# An antibody interface with a Microbacteriaceae anti-sigma factor antagonist

## The starting design

The starting design is an antibody Fv whose heavy chain (HC) and light chain (LC) both rest against the target, an anti-sigma factor antagonist from Microbacteriaceae. All structures and changes in binding described here are computed predictions, not measurements.

Target sequence: MTITTETIEPDITILNVGDRLTASSAQELRAAVRRAVDAGSPRIVVELSEVRVMDSSGLGALVSALKIARQAGGDLRIASPSRQVAMALTLSNLDRLLVGFDCAAAAYRE

Starting design: VH: EVQLVESGGGLVQPKGSLKLSCAASGFTLSEYAMNWVRQAPGKGLEWVARIRTRSNKYVTYYADSVKDRFTISRDDSQSMLYLQMNNLKTEDTAMYYCVRITGKYWGQGTSVTVSS VL: DIQMTQSPASLSASVGETVTITCRASGNIYRYLAWFQQKQGKSPQLLVYNANRLADGVPSRFSGSGSGTQYSLKINSLQPEDFGSYYCQHTLGNPPTFGGGTKLEIK

The predicted pose of the binder on its target:
């Protein structure tokens, strides 16, 4: 119960992650992305505004979720990263792979 | 056609109050976080306040210069954004813009003058 | 809070010249930076987001670059319609502060 889902436009899914993106929520994230892809909504945005804790399992989950979305012809983008999350992405060389936006709704509408 | 139309500006005395409105059309306001940005005459841009969406629990943020005096709010069913301004100071004199979060769309602005 | 220092404060250049405007952030903003153009008497318009991505409809003579704390907007082959004021703004969290602005005069 750490990830809530909402849909805007028929093929865009927003995943609101709770305060932790770690090993336990990593499995939930991948499952949520798989469900969205299976429902025909492979353009994914992961909303990070509530995330206070992220570790290597969480980073790995974002990368594997991106792969799932891209294999279905979609994409995975992130929204509202904290400074700590932005730093973690940069130090891991993932900042160019996981494109970030101020607001989830803007991610596919720029 | 996306439009943001501000209203409610005017002349007000120091310590007075004023409520600005922003009517949004051409997009679903409820999907977007929104900002107010102001510009004093002949000066640069200053971010004032932000309000997030219902799915992000309507969290609000304020510039230190306006905190505890200004309140940002929204009515998504009427596609309206508001800025309640209390205890106004001459430093609050500016053009006030309604801005969709990424800055892609700005209103034309509404002018607020705080003067005795 | 992150402060944005923009330079120069004003700039004169001729049509056809190339100019560069810079912003320095007081801390790393990880390329979460936007550039805006404001023509006299008008609302600002978005030019660049995420440091180097052009907004829709913006001519390719505009380009953004930078990382860390140092960012630039370059305008190649200045046109008469390019004069006005330019602002940077970081977009990493709150408050999303603006730079002080650059007034570009074409002469």
């Amino acid at each position: 119960m750490t990830i809530t889902t909402e849909t805007i436009e028929p093929d865009i899914t927003i995943l609101n992650v709770g305060d932790r993106l770690t090993a336990s929520s990593a499995q939930e994230l991948r499952a949520a992305v798989r469900r969205a892809v299976d429902a025909g909504s492979p353009r994914i945005v992961v909303e990070l505004s509530e995330v206070r804790v992220m570790d290597s399992s969480g980073l790995g989950a974002l990368v594997s979720a991106l792969k799932i979305a891209r294999q279905a012809g979609g994409d995975l983008r992130i929204a509202s990263p904290s400074r700590q999350v932005a730093m973690a992405l940069t130090l891991s060389n993932l900042d160019r792979l996981l494109v970030g936006f101020d607001c989830a709704a803007a991610a596919y509408r720029e | 056609e996306v439009q943001l139309v501000e209203s409610g500006g005017g002349l007000v005395q120091p310590k007075g109050s004023l409520k600005l409105s922003c009517a949004a059309s051409g997009f679903t306001l409820s999907e977007y976080a929104m900002n107010w940005v102001r510009q004093a005459p002949g000066k640069g841009l200053e971010w004032v306040a932000r309000i997030r969406t219902r799915s992000n629990k309507y969290v609000t943020y304020y510039a230190d210069s306006v905190k505890d005096r200004f309140t940002i709010s929204r009515d998504d069913s009427q596609s309206m954004l508001y800025l309640q301004m209390n205890n106004l100071k001459t430093e609050d004199t500016a053009m006030y813009y309604c801005v969709r979060i990424t800055g892609k769309y700005w209103g034309q602005g509404t002018s607020v003058t705080v003067s005795s | 809070d992150i402060q944005m220092t923009q330079s120069p404060a004003s700039l004169s250049a001729s049509v056809g010249e190339t100019v560069t405007i810079t912003c320095r952030a007081s801390g790393n903003i990880y390329r979460y930076l936007a550039w805006f153009q404001q023509k006299q008497g008008k609302s600002p318009q978005l030019l660049v987001y995420n440091a180097n991505r052009l907004a829709d409809g913006v001519p390719s003579r505009f380009s953004g670059s930078g990382s860390g704390t140092q960012y630039s907007l370059k305008i190649n082959s200045l046109q008469p319609e390019d004069f006005g004021s330019y602002y940077c703004q970081h977009t990493l969290g709150n408050p999303p502060t603006f730079g002080g602005g650059t007034k570009l005069e074409i002469k």

Numbering is sequential along each chain. Antibody residues carry HC or LC, and residues without a chain label belong to the target.

CDR-H1 reaches I8, A105 and R109, while CDR-H2 makes polar contacts with E6, E47, E50 and S80. CDR-H3 lies against D102, C103 and E110. The light chain covers a helix bearing R83, A86, M87 and T90, along with loop residues P81, D95 and G100. Each mutant is built on, and compared with, the current lead, which is initially this design.

## CDR-H2 and CDR-H1

The mutant HC S55Y + HC K57N ranks far lower than the starting design. In CDR-H2, HC S55 donates a hydrogen bond to E6 and HC K57 forms a salt bridge with E50. The mutant has no reliable pose, so added bulk and lost charge are both possible causes.

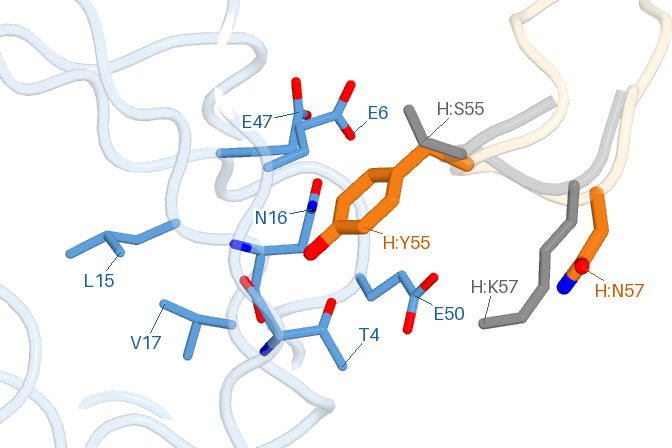
HC S55Y + HC K57N laid onto the starting pose near E6, N16, E47 and E50, with old side chains in gray, new ones in orange and target residues in blue. These views use one predicted model apiece and draw its polar contacts as dashes; the text follows the consensus of the predictions, so the two can differ.

HC A33P + HC S55R is expected to be a stronger binder and becomes the current lead. In CDR-H1, proline packs against C103, which alanine only grazes. Arginine turns the hydrogen bond with E6 into a salt bridge and lies along E6, I14 and N16. HC Y32 also gains contact with C103, HC N56 hydrogen-bonds to S49, and LC R31 is no longer close to the like-charged R96. Either substitution, or both, could account for the gain.

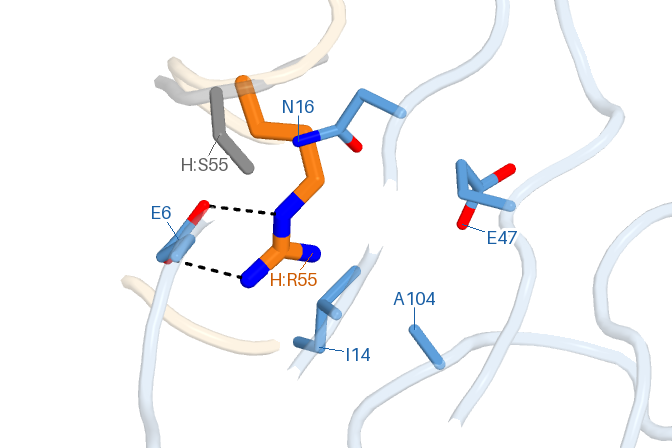
HC S55R with E6, I14, N16 and E47.

With HC Y32H + LC D56G, the design ranks lower. HC Y32 packs on C103 and A105 and hydrogen-bonds to R109, whereas the shorter histidine keeps only A105. LC L92 also loses A86, and LC R31 approaches R96 again. LC position 56, in CDR-L2, makes no lasting contact in either form, so the tyrosine is the likelier source of the loss, though this is not isolated.

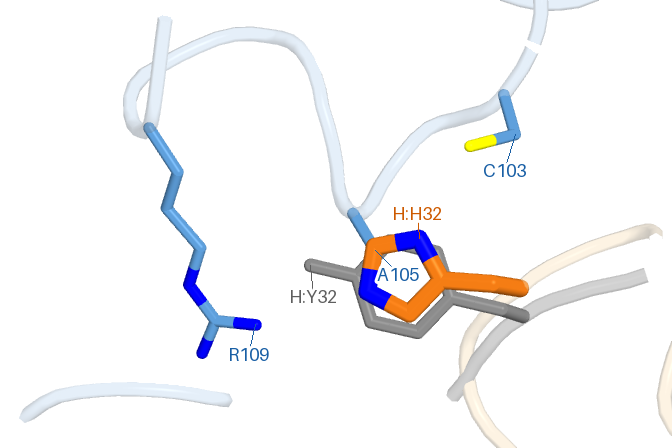
HC Y32H with C103, A105 and R109.

## CDR-L1 and the target helix

LC Y30G is expected to be a weaker binder. The tyrosine ring covers A86, M87 and T90, a largely nonpolar helical face, while glycine only brushes T90 and D95. LC N28 picks up M87 and HC R50 pairs with D102, but these contacts apparently cannot replace the ring.

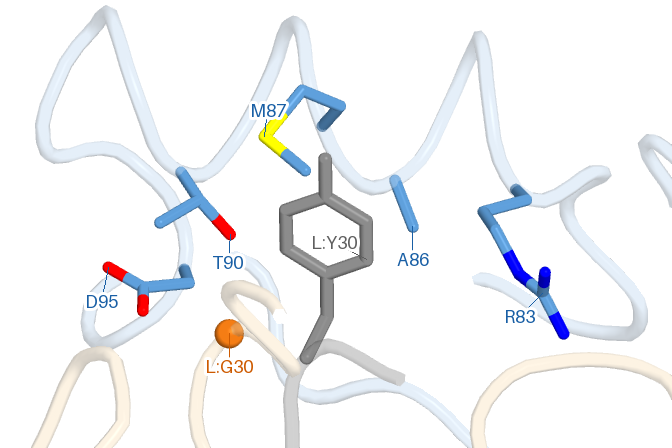
LC Y30G with R83, A86, M87, T90 and D95.

Two positions along, LC Y32V ranks far lower. In the current lead this tyrosine lies against P81, A86 and G100, and with valine no dependable pose emerges. A short, branched side chain probably cannot span these residues as a flat ring does.

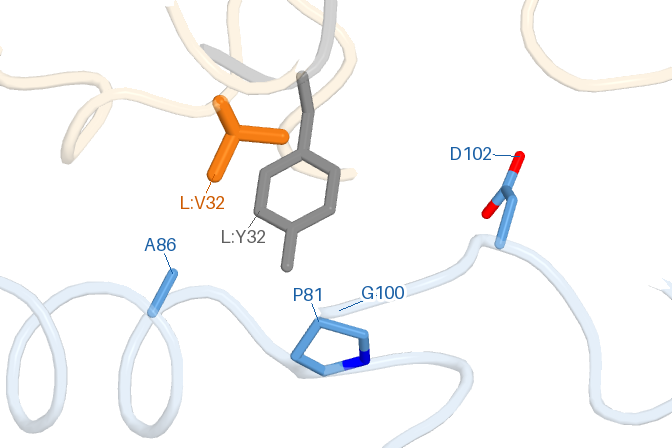
LC Y32V with P81, A86, G100 and D102.

## The heavy-chain loops around C103

HC I101N, in CDR-H3, ranks about level with the current lead and is not carried forward. Isoleucine packs on D102 and C103, asparagine on C103 alone, and HC Y32 loses its own contact with C103. Meanwhile HC R50 forms a salt bridge with D102 and HC K104 hydrogen-bonds to the backbone of R109. The polar gains may offset the lost packing.

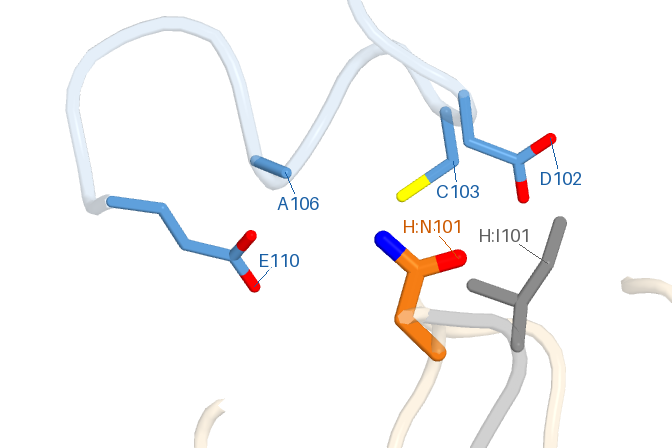
HC I101N with D102, C103, A106 and E110.

The pair HC Y32R + HC T102H ranks lower. Arginine retains A105 but gives up C103 and the hydrogen bond to R109, placing a positive charge beside that residue instead. Histidine loses the threonine's faint contact with D102. HC R50 and HC R52 both engage D102, but HC I101 leaves C103 and LC R31 nears R96. Lost packing and charge repulsion are plausible causes, although the substitutions cannot be separated.

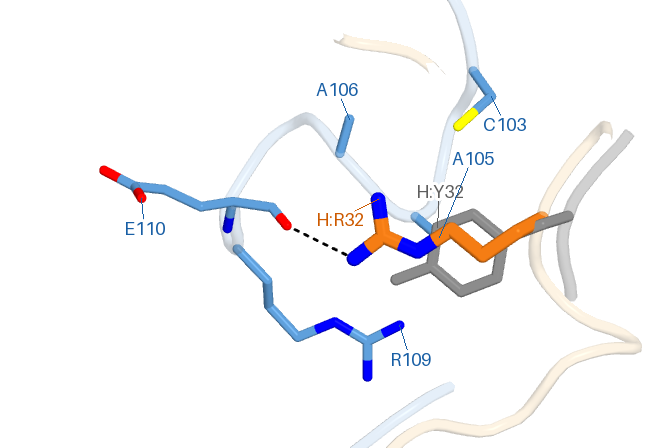
HC Y32R with C103, A105 and R109.

HC T53I is expected to be a stronger binder, and it is adopted as the current lead. Neither threonine nor isoleucine at this CDR-H2 position touches the target consistently. The only new contact is the seemingly unfavorable approach of LC R31 to R96, so the contacts do not explain the result. An effect on loop shape is one possibility.

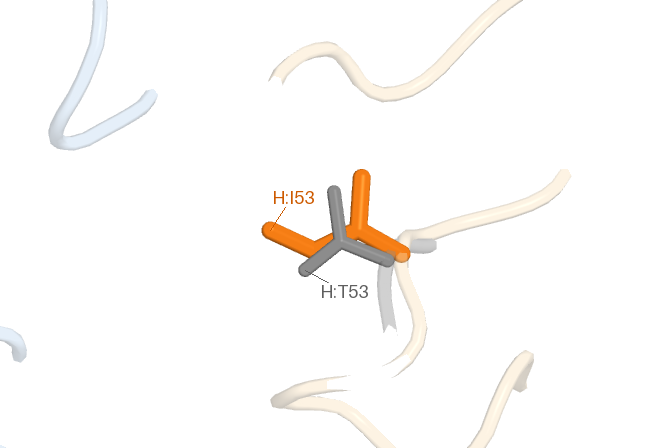
HC T53I, with no target residue close enough to be drawn.

## The helical face and the strand surface

LC Y30D ranks far lower. The tyrosine's packing on A86, M87 and T90 gives way to a complex that cannot be placed with confidence. Aspartate offers little nonpolar surface, and burying its charge against this helix would probably be costly.

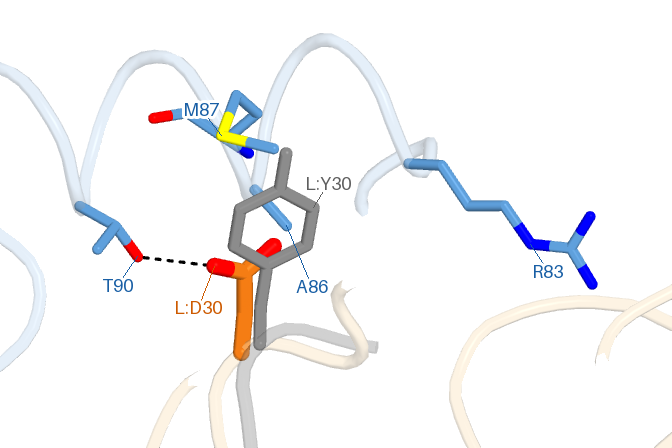
LC Y30D with R83, A86, M87 and T90.

HC R55L ranks higher and takes over as the current lead. Arginine forms a salt bridge with E6, packs on I14 and N16, and hydrogen-bonds to N16. Leucine simply packs on the strand residues N16 and E47. Exposed salt bridges often contribute little once the cost of shedding water and ordering a long side chain is paid, which may be why a compact hydrophobic residue does better on this polar surface.

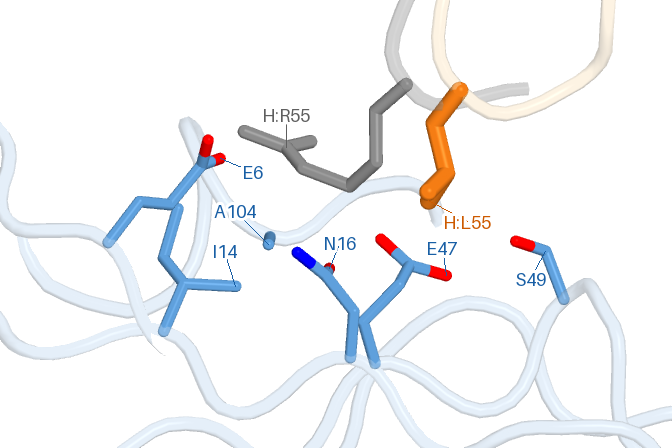
HC R55L with E6, I14, N16 and E47.

## The target's C-terminal segment

HC E31D + HC K104D is expected to be a much weaker binder. HC E31 in CDR-H1 forms a salt bridge with R109, but aspartate, one methylene shorter, only skims C103 and A105. In CDR-H3, the lysine's marginal contacts with R109 and E110 disappear. HC I101 loses C103, while HC R50 and HC R52 both pair with D102. The broken R109 bridge and the charge reversal near E110 may each contribute.

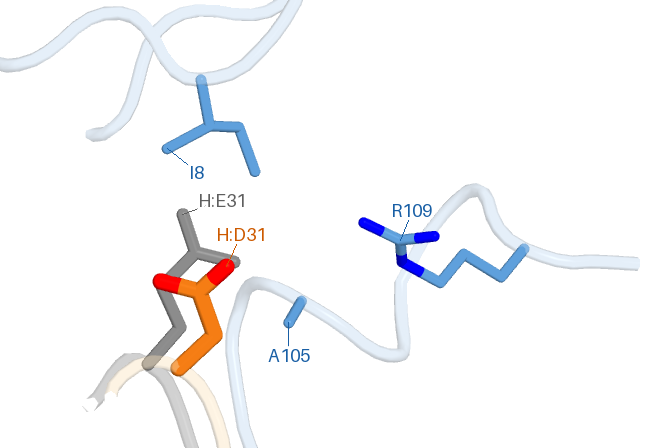
HC E31D with I8, A105 and R109.

LC Y49E + LC N50S ranks lower. The framework residue LC Y49 hydrogen-bonds to the backbone of E110, and LC N50 in CDR-L2 to the backbone of G100. Neither replacement holds a contact, probably because glutamate cannot donate a hydrogen bond and serine has less reach. A new salt bridge between HC R54 and E6 does not appear to compensate.

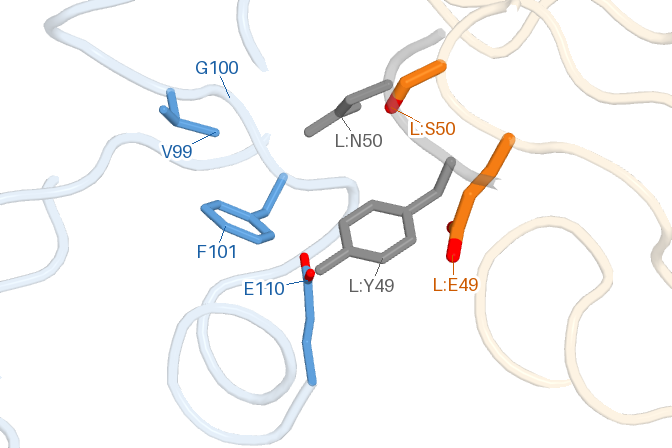
LC Y49E + LC N50S with V99, G100, F101 and E110.

## CDR-L1 and the loops around it

The combination LC Y30W + LC N50K ranks far lower. Tryptophan packs on the same A86, M87 and T90 as tyrosine, lysine preserves the backbone hydrogen bond to G100, and HC L55 adds I14. These contacts leave the drop unexplained. The larger ring or the added charge may fit poorly, but neither is tested alone.

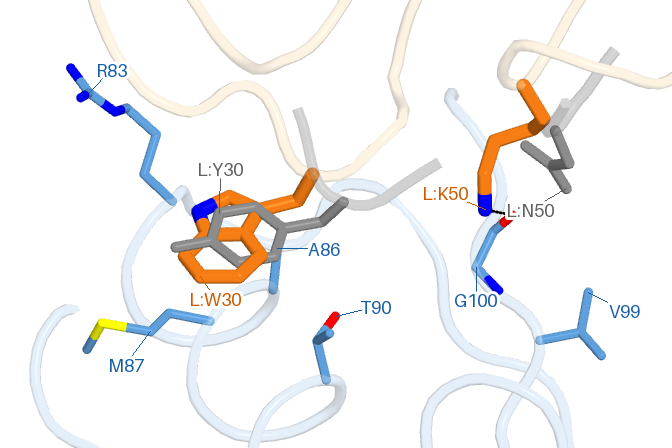
LC Y30W + LC N50K with A86, M87, T90 and G100.

On the heavy chain, HC Y32Q + HC L55K is expected to be a far weaker binder. Glutamine makes only glancing contact with A105 and R109, in place of the tyrosine's packing and hydrogen bond. Lysine trades leucine's packing on N16 and E47 for a salt bridge with E6 and a hydrogen bond to N16, much like the earlier arginine. HC R50 gains D102 and LC Y49 gains F101, yet the packing lost at both substituted positions seems to matter more.

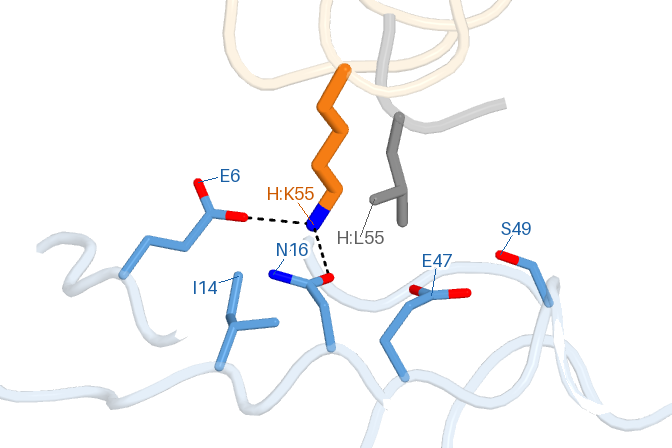
HC L55K with E6, N16 and E47.

HC L55T + LC Y30R also ranks far lower, and its pose is unresolved. Two packing residues are replaced at once, the leucine on N16 and E47 and the tyrosine on A86, M87 and T90. Threonine is smaller, and arginine would bring a positive charge toward R83, but their separate effects are unknown.

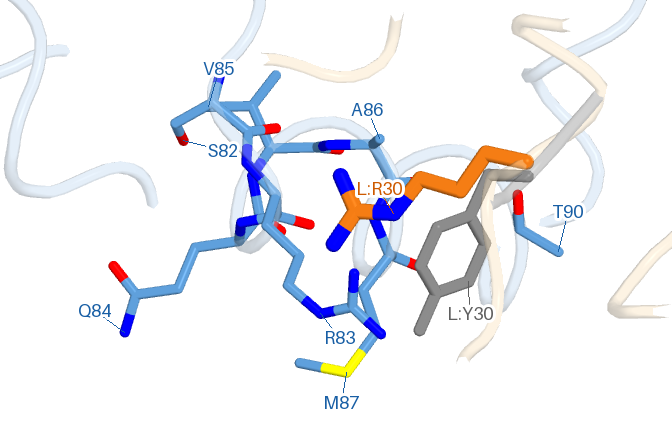
LC Y30R laid onto the current lead's pose near R83, A86, M87 and T90.

LC Y32F, which removes only a hydroxyl group, is expected to be a weaker binder. The ring stays on P81 but loses G100, while HC R52 gains a salt bridge with E47 and HC L55 reaches I14. The decline is milder than with valine, suggesting that the ring supports the pose and the hydroxyl completes the fit.

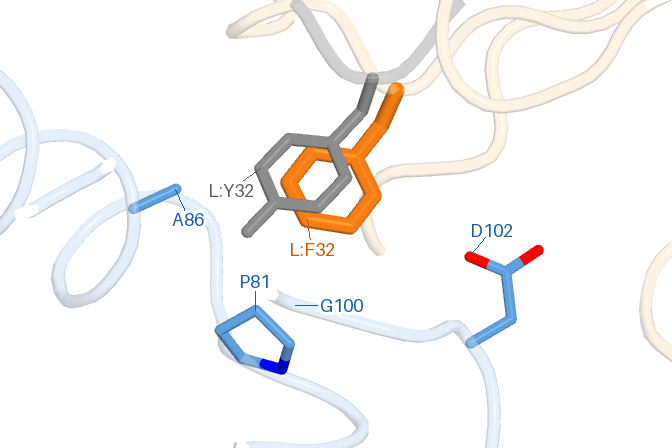
LC Y32F with P81, A86, G100 and D102.

LC Y30E ranks far below the current lead. As with aspartate, replacing the ring that covers A86, M87 and T90 leaves no trustworthy pose. The extra methylene evidently does not make an acidic side chain suitable for this face.

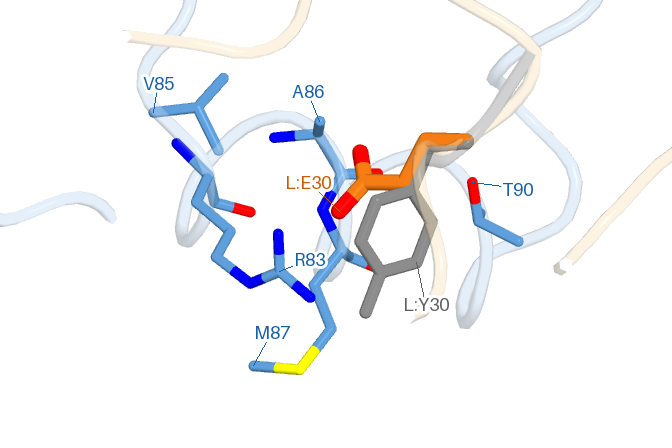
LC Y30E laid onto the current lead's pose near R83, A86, M87 and T90.

## What the target asks of a binder

The best design carries HC A33P + HC T53I + HC S55L, the leucine having arrived by way of arginine. It ranks far higher than the starting design, and its interface is predicted with confidence.

Final design: VH: EVQLVESGGGLVQPKGSLKLSCAASGFTLSEYPMNWVRQAPGKGLEWVARIRIRLNKYVTYYADSVKDRFTISRDDSQSMLYLQMNNLKTEDTAMYYCVRITGKYWGQGTSVTVSS VL: DIQMTQSPASLSASVGETVTITCRASGNIYRYLAWFQQKQGKSPQLLVYNANRLADGVPSRFSGSGSGTQYSLKINSLQPEDFGSYYCQHTLGNPPTFGGGTKLEIK

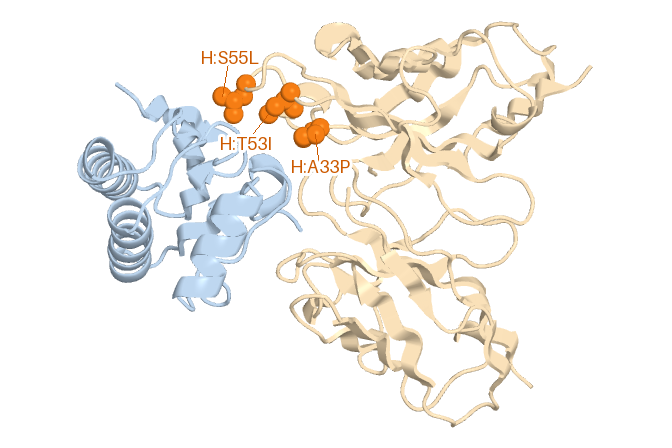
The whole final complex, with the target in pale blue, the binder in pale orange and side chains that differ from the start as orange spheres.

The predictions favor tyrosine at three positions: LC Y30 on the helical face of A86, M87 and T90, LC Y32 against P81 and G100, and HC Y32 across C103, A105 and R109. Single substitutions support the two light-chain tyrosines, whereas HC Y32 is only ever changed alongside another residue.

Around these rings, the predictions favor leucine at HC 55 against N16 and E47, and isoleucine at HC 53 for reasons the contacts do not reveal. HC P33 packs on C103, although its own contribution is not isolated, and HC 101 accepts either isoleucine or asparagine. Paired substitutions suggest keeping HC E31 for its reach to R109, and LC Y49 and LC N50 for their hydrogen bonds to the target backbone.

The clearest things to avoid are acidic residues or glycine at LC 30 and loss of the ring or its hydroxyl at LC 32. Trading packing for charge pairs is also unpromising, since new salt bridges to D102, E6 or E47 repeatedly appear in mutants that rank no higher. In these models, the target chiefly rewards well-fitted aromatic and aliphatic side chains, supported by polar groups that reach their partners.